Researcher: The target is a gammaproteobacterial protein of the phage integrase family, possibly a single domain of it.

Its sequence: MASIEITQVKNKKSIRFKARVKCTEKGVVMSSKSRTFDTRPQAASWAKKMRVELEYLQENPQHLQQAPQKLVNATISDLIYTYLNDPDNLRRYEGTDKCYVLQRLAISDLGTIYAHEITAKDLERHCKQRINSPTSPSPSTIMTDVIYLKTVMDVAQEEYGIKANTDYHDKAYKKLVDKGVIARSRGRTRRPTSIELDRIMDELKKREVHRAAHIPYSSIVPFSILSCLRIGELCKVRLSDYDADKKTLLVRDRKHPTKKVGNDMALPLCDEMIKIIESQPQSKDGRIFPYNPQSITAGWQRVRAKLGITDLCYRDLRAEGASRLIEAGMDIAVVAKITGHKDFRILQEHYNRIKASEISVMLNNIRRS

The starting 75-residue minibinder: MDKKLMRRLKKEGRRFKRDYEKYLKNPEFTLSDKEIRKLKRLIRRMKRFMQRYPRFPHDFFRLWVIANQLLRAVQ

Structure prediction before any mutation:
């Protein structure tokens, strides 16, 4: 019935894999679909799914008369479901923020709208409802709704045969940006003062002793600053990946396993970081910091709010660490290695904001030699 | 997370998934008004569950979407 063929497609820059699924009847190709992928397993996964669908249509010709060249109507919820159940997307995005944002969109009022009937006003209403919700998310958080919806809407027709209106986006996007309802993340400029850090640490130490989770904030917070690791990365590092002789900690795959950037990174360690690592109790699963990232950040938020310290998120500690390294005169390329390649834009924005008074201080230090 | 409630909602969702499979085989398939009211209540309860527990399992989400597909088919 249906056959699968996977072939390599080579060009000067890459090797890719084309999957083709054909249904034949008495030697005649009745239907055929093909798609090109970065890896052979992706091509095989897609081909198996498509084979089942094509065989179903061949056995149910009433649907075939409706299906070839004809787009189907589906809600945005149905489209998101289809997108997230694509084996390649499921493997890539399950458990990620993108997946949770799309699922939240699917269960929202926006998700009830047919993908071909969405208007700019529908997206505007969604974003206004989000601003007015009890969680009151920032404009950059609401931007993720807009961007992730667009990525799904753009592939609806070609990848899934789902009729979709894409004209809504540009009309709504400009208006939402102009009104400040959505915004790109500019890179946060918030830095804790030494007084703020001392006050927060004093309160977190009380939490460390009195809470059932026994989260060692007195180790985790300094380590977050010194390592510039995201809290999710910090909670995944393993003692088996710590090399005391080389003074490195291997930070494993932060993204897709086949991507070069963010795969595995050897994090260089200072003496304080080494002391923190070696002082941690042995965990059952081999992690150095075997805690839930959300529990750590929740404790930070509660203490910060108790102290009246505004607009200081836990993730600002990563940027604080990077800022301290830049201010100490470390090469931007070295800082990028410590913080990961994709932070270059954040580092450039920080560098571009260096004030003349700060440069004057640096110049004075040079002249001492 | 309320795992007992989640399992009860999934059980009811799987029941309606079988009804949706009947609809796919025969587009004239429909539900009684009583069954439609039960389906609407399930959809609302599952939505509230997912709003309360934002890291809900993907298979729970799948059942909610299927329930909505069934409701649109039989209205």
């Amino acid at each position: 019935m249906a056959s699968i063929e996977i072939t390599q497609v080579k060009n000067k820059k890459s090797i890719r894999f084309k999957a083709r699924v054909k249904c034949t009847e008495k030697g005649v190709v009745m239907s055929s679909k093909s798609r090109t992928f970065d890896t052979r397993p992706q091509a095989a996964s897609w081909a198996k799914k498509m084979r089942v669908e094509l065989e179903y249509l061949q056995e149910n010709p009433q649907h075939l008369q409706q299906a070839p060249q004809k787009l189907v109507n589906a809600t945005i919820s149905d489209l998101i479901y289809t997108y997230l159940n694509d084996p390649d997307n499921l493997r890539r995005y399950e458990g990620t923020d993108k997946c949770y944002v799309l699922q939240r969109l699917a269960i929202s009022d926006l998700g009830t709208i047919y993908a071909h009937e969405i208007t700019a006003k529908d997206l505007e209403r969604h974003c206004k409802q989000r601003i007015n919700s009890p969680t009151s998310p920032s404009p950059s958080t609401i931007m993720t709704d807009v961007i992730y919806l667009k990525t799904v809407m753009d592939v609806a027709q070609e990848e899934y045969g789902i009729k979709a209106n894409t004209d809504y986006h540009d009309k709504a996007y400009k208006k939402l940006v102009d009104k400040g309802v959505i915004a790109r993340s500019r890179g946060r400029t918030r830095r804790p003062t030494s007084i703020e850090l001392d006050r927060i640490m004093d309160e977190l130490k009380k939490r460390e002793v009195h809470r059932a989770a026994h989260i060692p904030y007195s180790s985790i917070v300094p380590f977050s600053i010194l390592s510039c690791l995201r809290i999710g990365e910090l909670c995944k590092v393993r003692l088996s990946d710590y090399d005391a002789d080389k003074k490195t900690l291997l930070v494993r795959d932060r993204k897709h396993p086949t991507k070069k950037v963010g795969n595995d990174m050897a994090l260089p360690l200072c003496d304080e970081m080494i002391k923190i690592i070696e002082s941690q109790p042995q965990s059952k699963d081999g992690r150095i910091f075997p805690y839930n990232p959300q529990s750590i950040t929740a404790g930070w938020q509660r203490v910060r709010a108790k102290l009246g310290i505004t607009d200081l998120c836990y993730r600002d500690l990563r940027a604080e660490g990077a800022s301290r390294l830049i201010e100490a005169g470390m090469d931007i390329a070295v800082v990028a290695k410590i913080t990961g390649h994709k932070d270059f834009r954040i580092l450039q924005e920080h560098y571009n904001r260096i004030k003349a008074s700060e440069i004057s201080v640096m110049l004075n230090n040079i002249r001492r030699s | 997370m309320d795992k007992k409630l989640m399992r009860r909602l999934k059980k009811e969702g799987r029941r309606f998934k079988r009804d949706y499979e009947k609809y796919l085989k025969n587009p004239e398939f429909t539900l009684s008004d009583k069954e439609i009211r039960k389906l609407k209540r399930l959809i609302r309860r599952m939505k509230r569950f997912m709003q309360r527990y934002p890291r809900f399992p993907h298979d729970f989400f799948r059942l909610w979407v299927i329930a909505n597909q069934l409701l649109r088919a039989v209205q």

Where do they meet?

Modeller: On a largely helical patch that includes target Asp78, Tyr81, Gln103 and Ile107. The binder presents its third helix, part of its second, and the loop between them. Every structure and binding effect here comes from computation, with no laboratory measurement behind it.

Researcher: Does the first step, K47R with F56Y, leave the target bound more firmly?

Modeller: No, less firmly in the prediction, so the start remains the working design. Binder Lys47, in helix 2, forms a salt bridge with target Asp109, and the loop's Phe56 rests against target Gln103. The variant cannot be placed reliably, and neither change can be blamed alone.

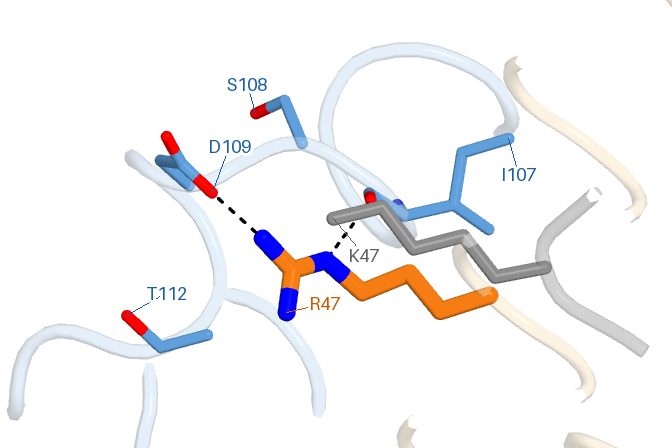
K47R beside target Ile107, Ser108, Asp109 and Thr112, with the old side chain gray, the new one orange and the target's residues blue. Here and below, any dashes link polar atoms that lie close in one sampled model; the text goes by what most predictions agree on, which may be fewer bonds.

Researcher: Would M50I be a step backward?

Modeller: Yes, predicted binding worsens. Binder Met50, in helix 2, lies against target Ile107. A stiffer, branched isoleucine may not reach as methionine does, though the variant's position is too uncertain to tell.

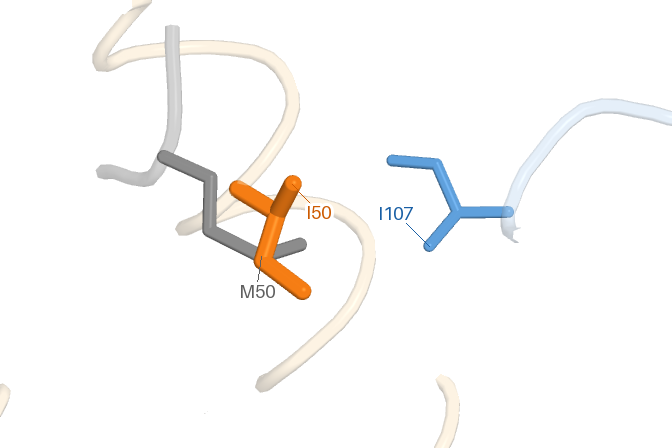
M50I beside target Ile107.

Researcher: Should the pair F56T and Q69M be avoided?

Modeller: Yes, computed binding drops. The pair removes the loop's ring from target Gln103, along with the helix 3 glutamine that hydrogen-bonds to target Asp78. No dependable structure emerges to show which loss matters.

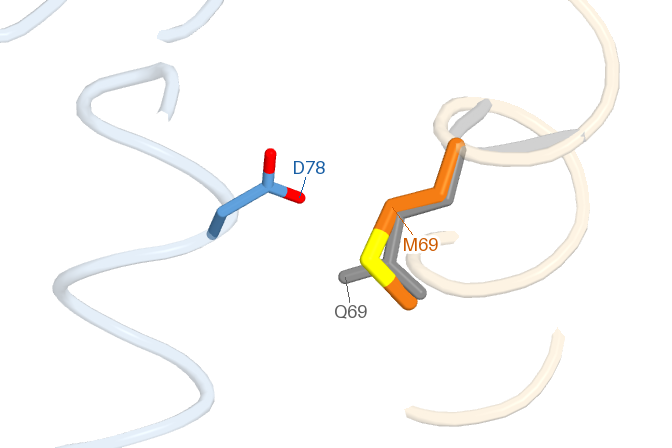
Q69M near target Asp78, with the variant laid onto the earlier design's pose.

Researcher: Is F56T with H58V predicted to strengthen or weaken binding?

Modeller: To strengthen it greatly, and this becomes the working design. Binder Thr56 makes a backbone hydrogen bond to target Gln103. In helix 3, His58's hydrogen bonds to target Asn85 and Gln103 give way to Val58 nestling against target Glu94 and Cys99. Binder Phe61 trades target Ile107 for Leu84, and binder Arg62 reaches target Leu90. Smaller side chains may let the helix seat better, but the credit belongs to the pair.

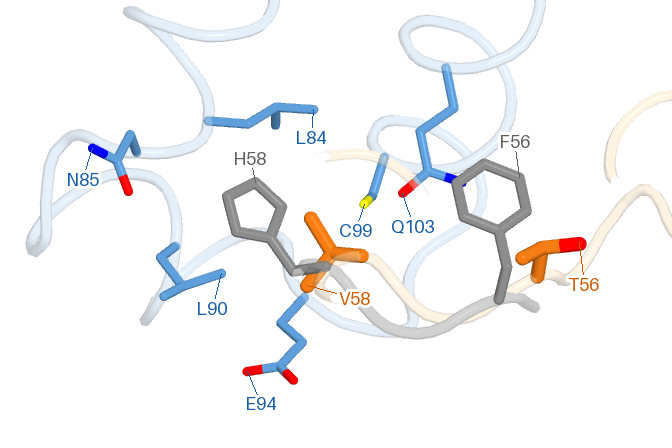
H58V and F56T among target Leu84, Asn85, Leu90, Glu94, Cys99 and Gln103.

Researcher: I'm curious whether T56K then holds the target more firmly.

Modeller: No, the modelled hold is weaker, so Thr56 stays. Lysine also hydrogen-bonds to target Gln103, but binder Val58 loses target Glu94 and Cys99. The longer loop residue may unsettle that neighbouring fit.

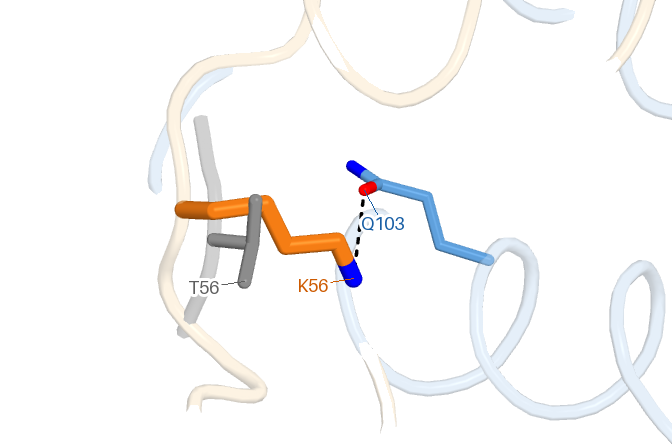
T56K beside target Gln103.

Researcher: Would R55H set the binder back?

Modeller: No, it is a predicted advance, and joins the working design. Arg55, in the binder's loop, leans on target Tyr100 and forms a salt bridge with target Asp97. Histidine keeps only the tyrosine contact. The contacts alone do not explain the gain.

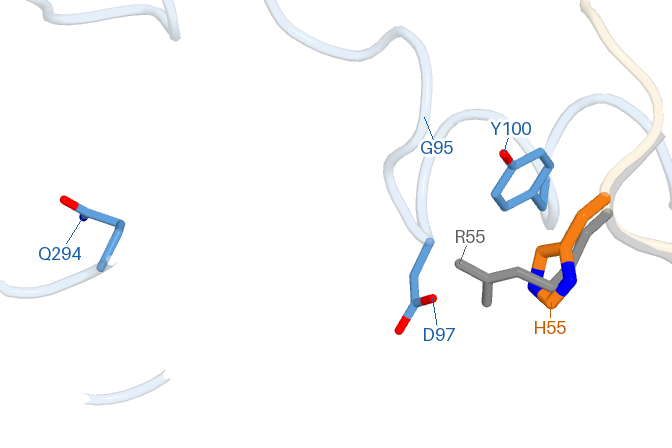
R55H among target Gly95, Asp97, Tyr100 and Gln294.

Researcher: Should Q69M on its own be avoided?

Modeller: Not necessarily; it is predicted to be neutral, and Gln69 stays. This helix 3 position exchanges a hydrogen bond to target Asp78 for packing against target Tyr81, plausibly an even trade.

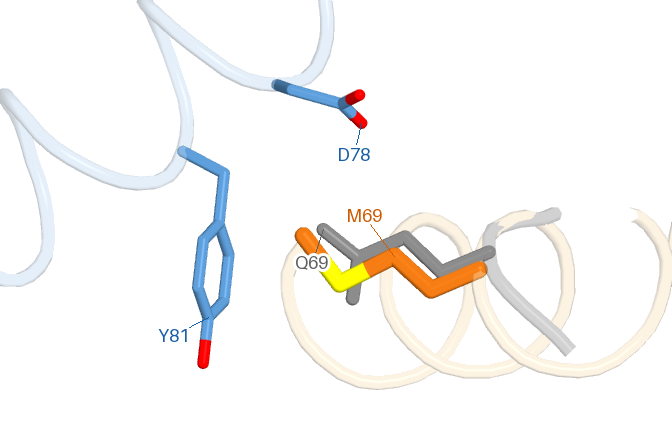
Q69M beside target Asp78 and Tyr81.

Researcher: Is Q69K expected to strengthen or weaken binding?

Modeller: To weaken it sharply, even though lysine replaces the hydrogen bond with a salt bridge to target Asp78 and touches target Tyr81. Elsewhere, binder Val58 loses its packing against target Leu84, as does binder Arg62 against target Asn85. Accommodating the charge may compromise the fit along the helix.

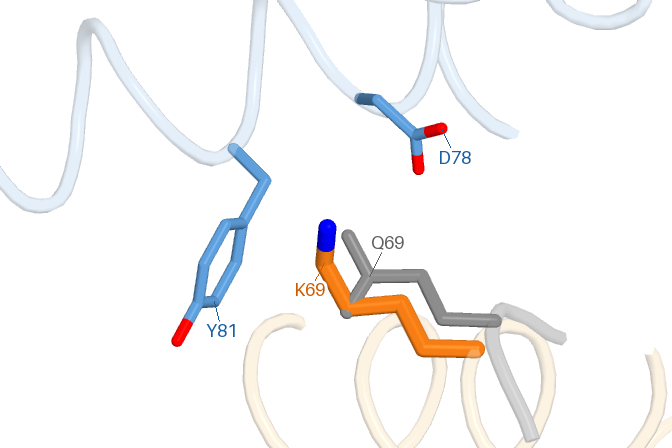
Q69K beside target Asp78 and Tyr81.

Researcher: Does F61S give a firmer hold than the working design?

Modeller: No, a far weaker one is predicted. Binder Phe61, in helix 3, sits among target Ile80, Tyr81, Leu84, Gln103 and Ala106. Small, polar serine probably leaves this mostly hydrophobic hollow unfilled, although the variant has no trustworthy placement.

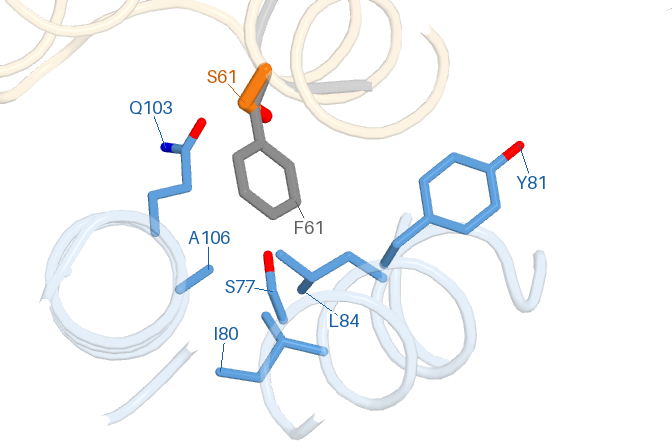
F61S laid onto the earlier design's pose, near target Ile80, Tyr81, Leu84, Gln103 and Ala106.

Researcher: Would Q69D be a step backward?

Modeller: Yes, computed binding worsens greatly. Aspartate puts a negative charge where the binder's glutamine hydrogen-bonds to target Asp78. Repulsion is a reasonable inference, but how this variant sits is unresolved. Both charges tried here fare much worse than uncharged glutamine or methionine.

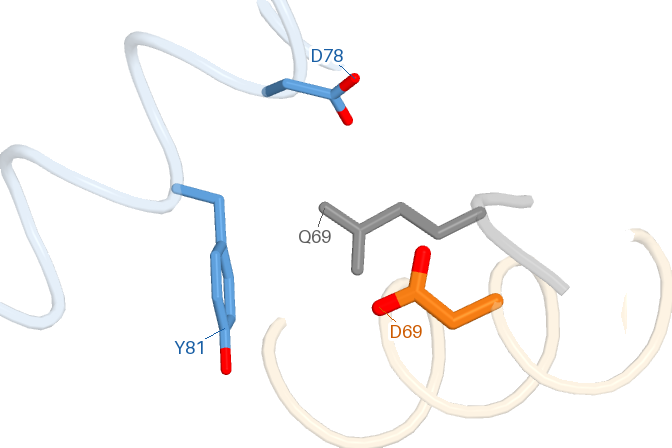
Q69D beside target Asp78 and Tyr81.

Researcher: Should R62F be avoided?

Modeller: No, it gives a large predicted boost and enters the working design. Binder Arg62, in helix 3, lies along target Tyr81, Asn85 and Leu90, hydrogen-bonding to Asn85 and the backbone of Leu84. Phenylalanine gives up those bonds and packs against all of these residues, which suggests that the largely nonpolar patch prefers a ring to a charge. Meanwhile binder Phe61 swaps target Tyr81 for Ile107, and binder Val58 leaves target Leu84.

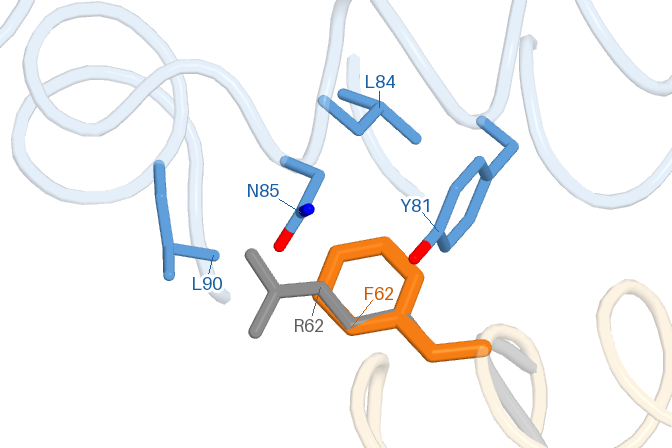
R62F among target Tyr81, Leu84, Asn85 and Leu90, with the old binder laid onto the new pose.

Researcher: Is R72V predicted to strengthen or weaken binding?

Modeller: Neither; it stays about the same, and Arg72 is kept. Valine loses this helix 3 position's salt bridge to target Asp78 and finds no lasting partner, while binder Trp64 loses target Ala106. The bridge seems to add little, perhaps because water competes for those charges.

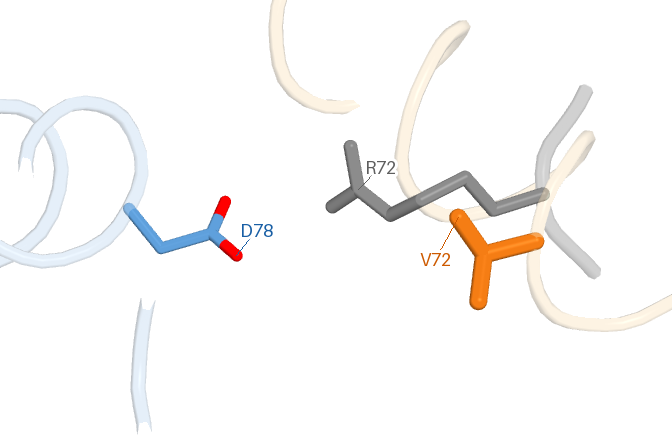
R72V near target Asp78.

Researcher: Do M50L and F61A together leave the target bound more firmly?

Modeller: No, far less firmly in the prediction. Binder Leu50 keeps methionine's contact with target Ile107, but Ala61 touches only target Tyr81, whereas the ring spans target Ile80, Leu84, Gln103, Ala106 and Ile107. The binder shifts: its Val58 moves from target Glu94 and Cys99 to Leu90, and its Phe62 loses target Leu84. Lost bulk at binder position 61 would fit the serine result, though this step does not isolate it.

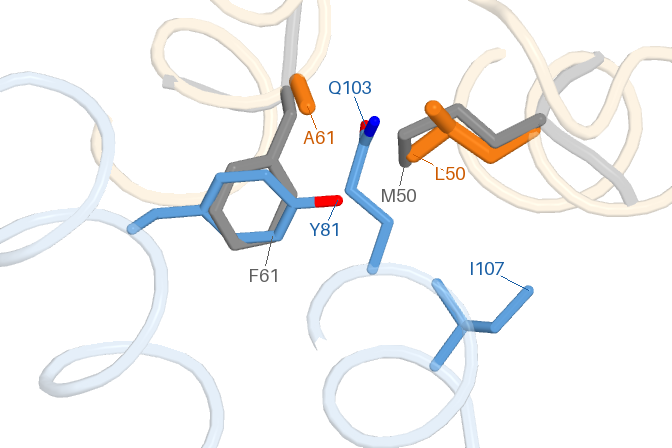
F61A and M50L near target Tyr81, Gln103 and Ile107, with the old binder laid onto the new pose.

Researcher: Would H55K be a step backward?

Modeller: No, the prediction is more like standing still, and His55 stays. Either loop residue rests against target Tyr100. Since lysine is tolerated, histidine's advantage over arginine is unlikely to be simply the removal of charge.

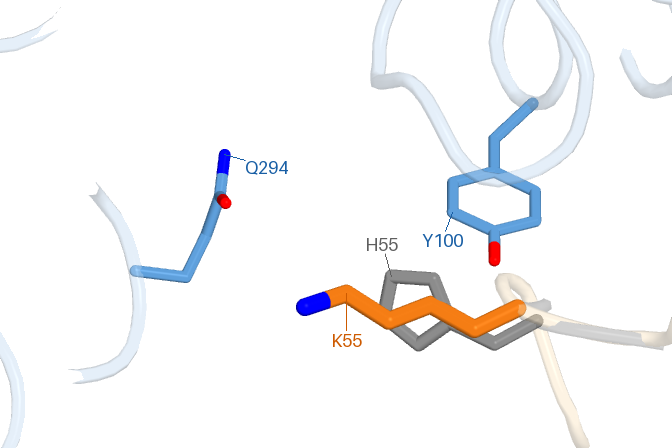
H55K beside target Tyr100 and Gln294.

Researcher: Should F61T with I66L be avoided?

Modeller: Not necessarily; the pair is computed to be neutral, leaving the working design unchanged. Binder Thr61 gives up the ring's broad contacts but touches and hydrogen-bonds to target Gln103. Further along helix 3, Leu66 meets target Tyr81 as isoleucine does. Binder Val58 gains packing against target Gln103, and binder Gln69 against target Asp78. These gains, or the leucine, may compensate, so the ring is not indispensable in every setting.

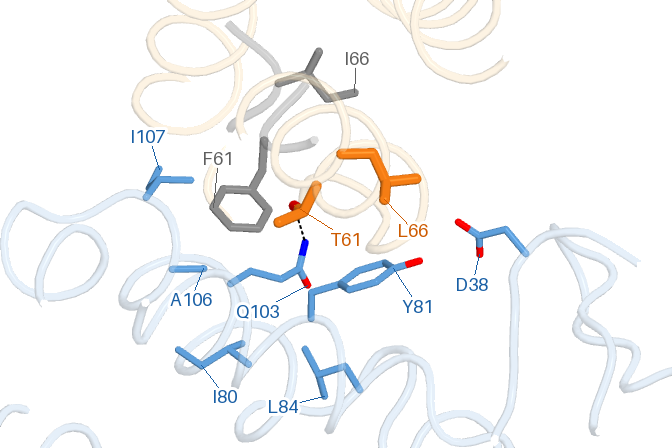
F61T and I66L among target residues including Ile80, Tyr81, Leu84, Gln103, Ala106 and Ile107.

Researcher: Is F62V predicted to strengthen or weaken binding?

Modeller: To weaken it greatly. Valine keeps target Tyr81 but misses Leu84, Asn85 and Leu90. Its neighbours rearrange too, and despite some new contacts, binder Val58, Phe61 and Ile66 lose target Cys99, Ile107 and Tyr81 respectively. Being hydrophobic is apparently insufficient here without phenylalanine's reach.

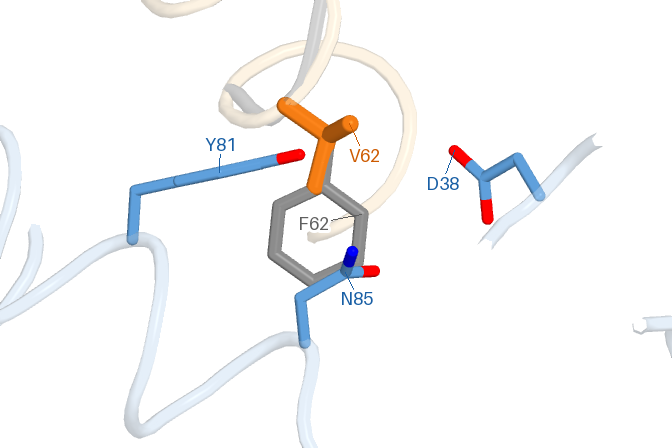
F62V near target Asp38, Tyr81 and Asn85, with the old binder laid onto the new pose.

Researcher: Which design comes out best overall?

Modeller: The one carrying R55H, F56T, H58V and R62F. It is predicted to bind far better than the start, with a confidently modelled interface.

Its sequence: MDKKLMRRLKKEGRRFKRDYEKYLKNPEFTLSDKEIRKLKRLIRRMKRFMQRYPHTPVDFFFLWVIANQLLRAVQ

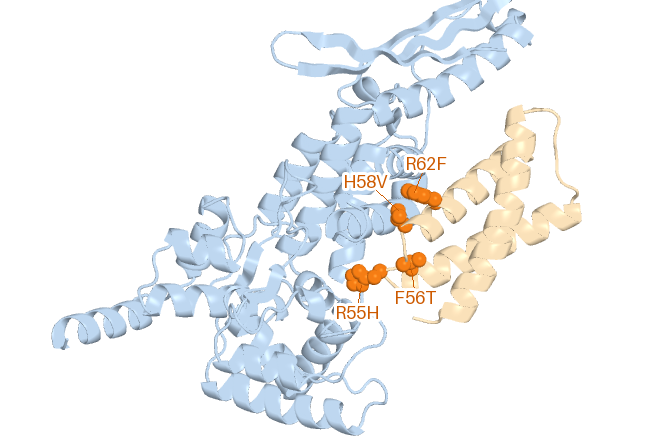
The whole final complex, with the target pale blue, the binder pale orange and side chains that differ from the start as orange spheres.

Researcher: What does this target want from a binder?

Modeller: The predictions favor a hydrophobic face on helix 3. Binder Phe62 covers target Tyr81, Leu84, Asn85 and Leu90, where a large ring does much better than arginine or valine. Binder Phe61 fills the adjoining hollow, while Met50 and Trp64 meet target Ile107, and binder Val65 and Ile66 meet target Tyr81.

They also favor compact Thr56 and Val58 together on the binder, histidine or lysine at position 55 against target Tyr100, and an uncharged residue at 69. They disfavor lysine at 56, isoleucine at 50, lysine or aspartate at 69, and shrinking 61 without compensating contacts. In these models, well-fitted packing counts for more than salt bridges.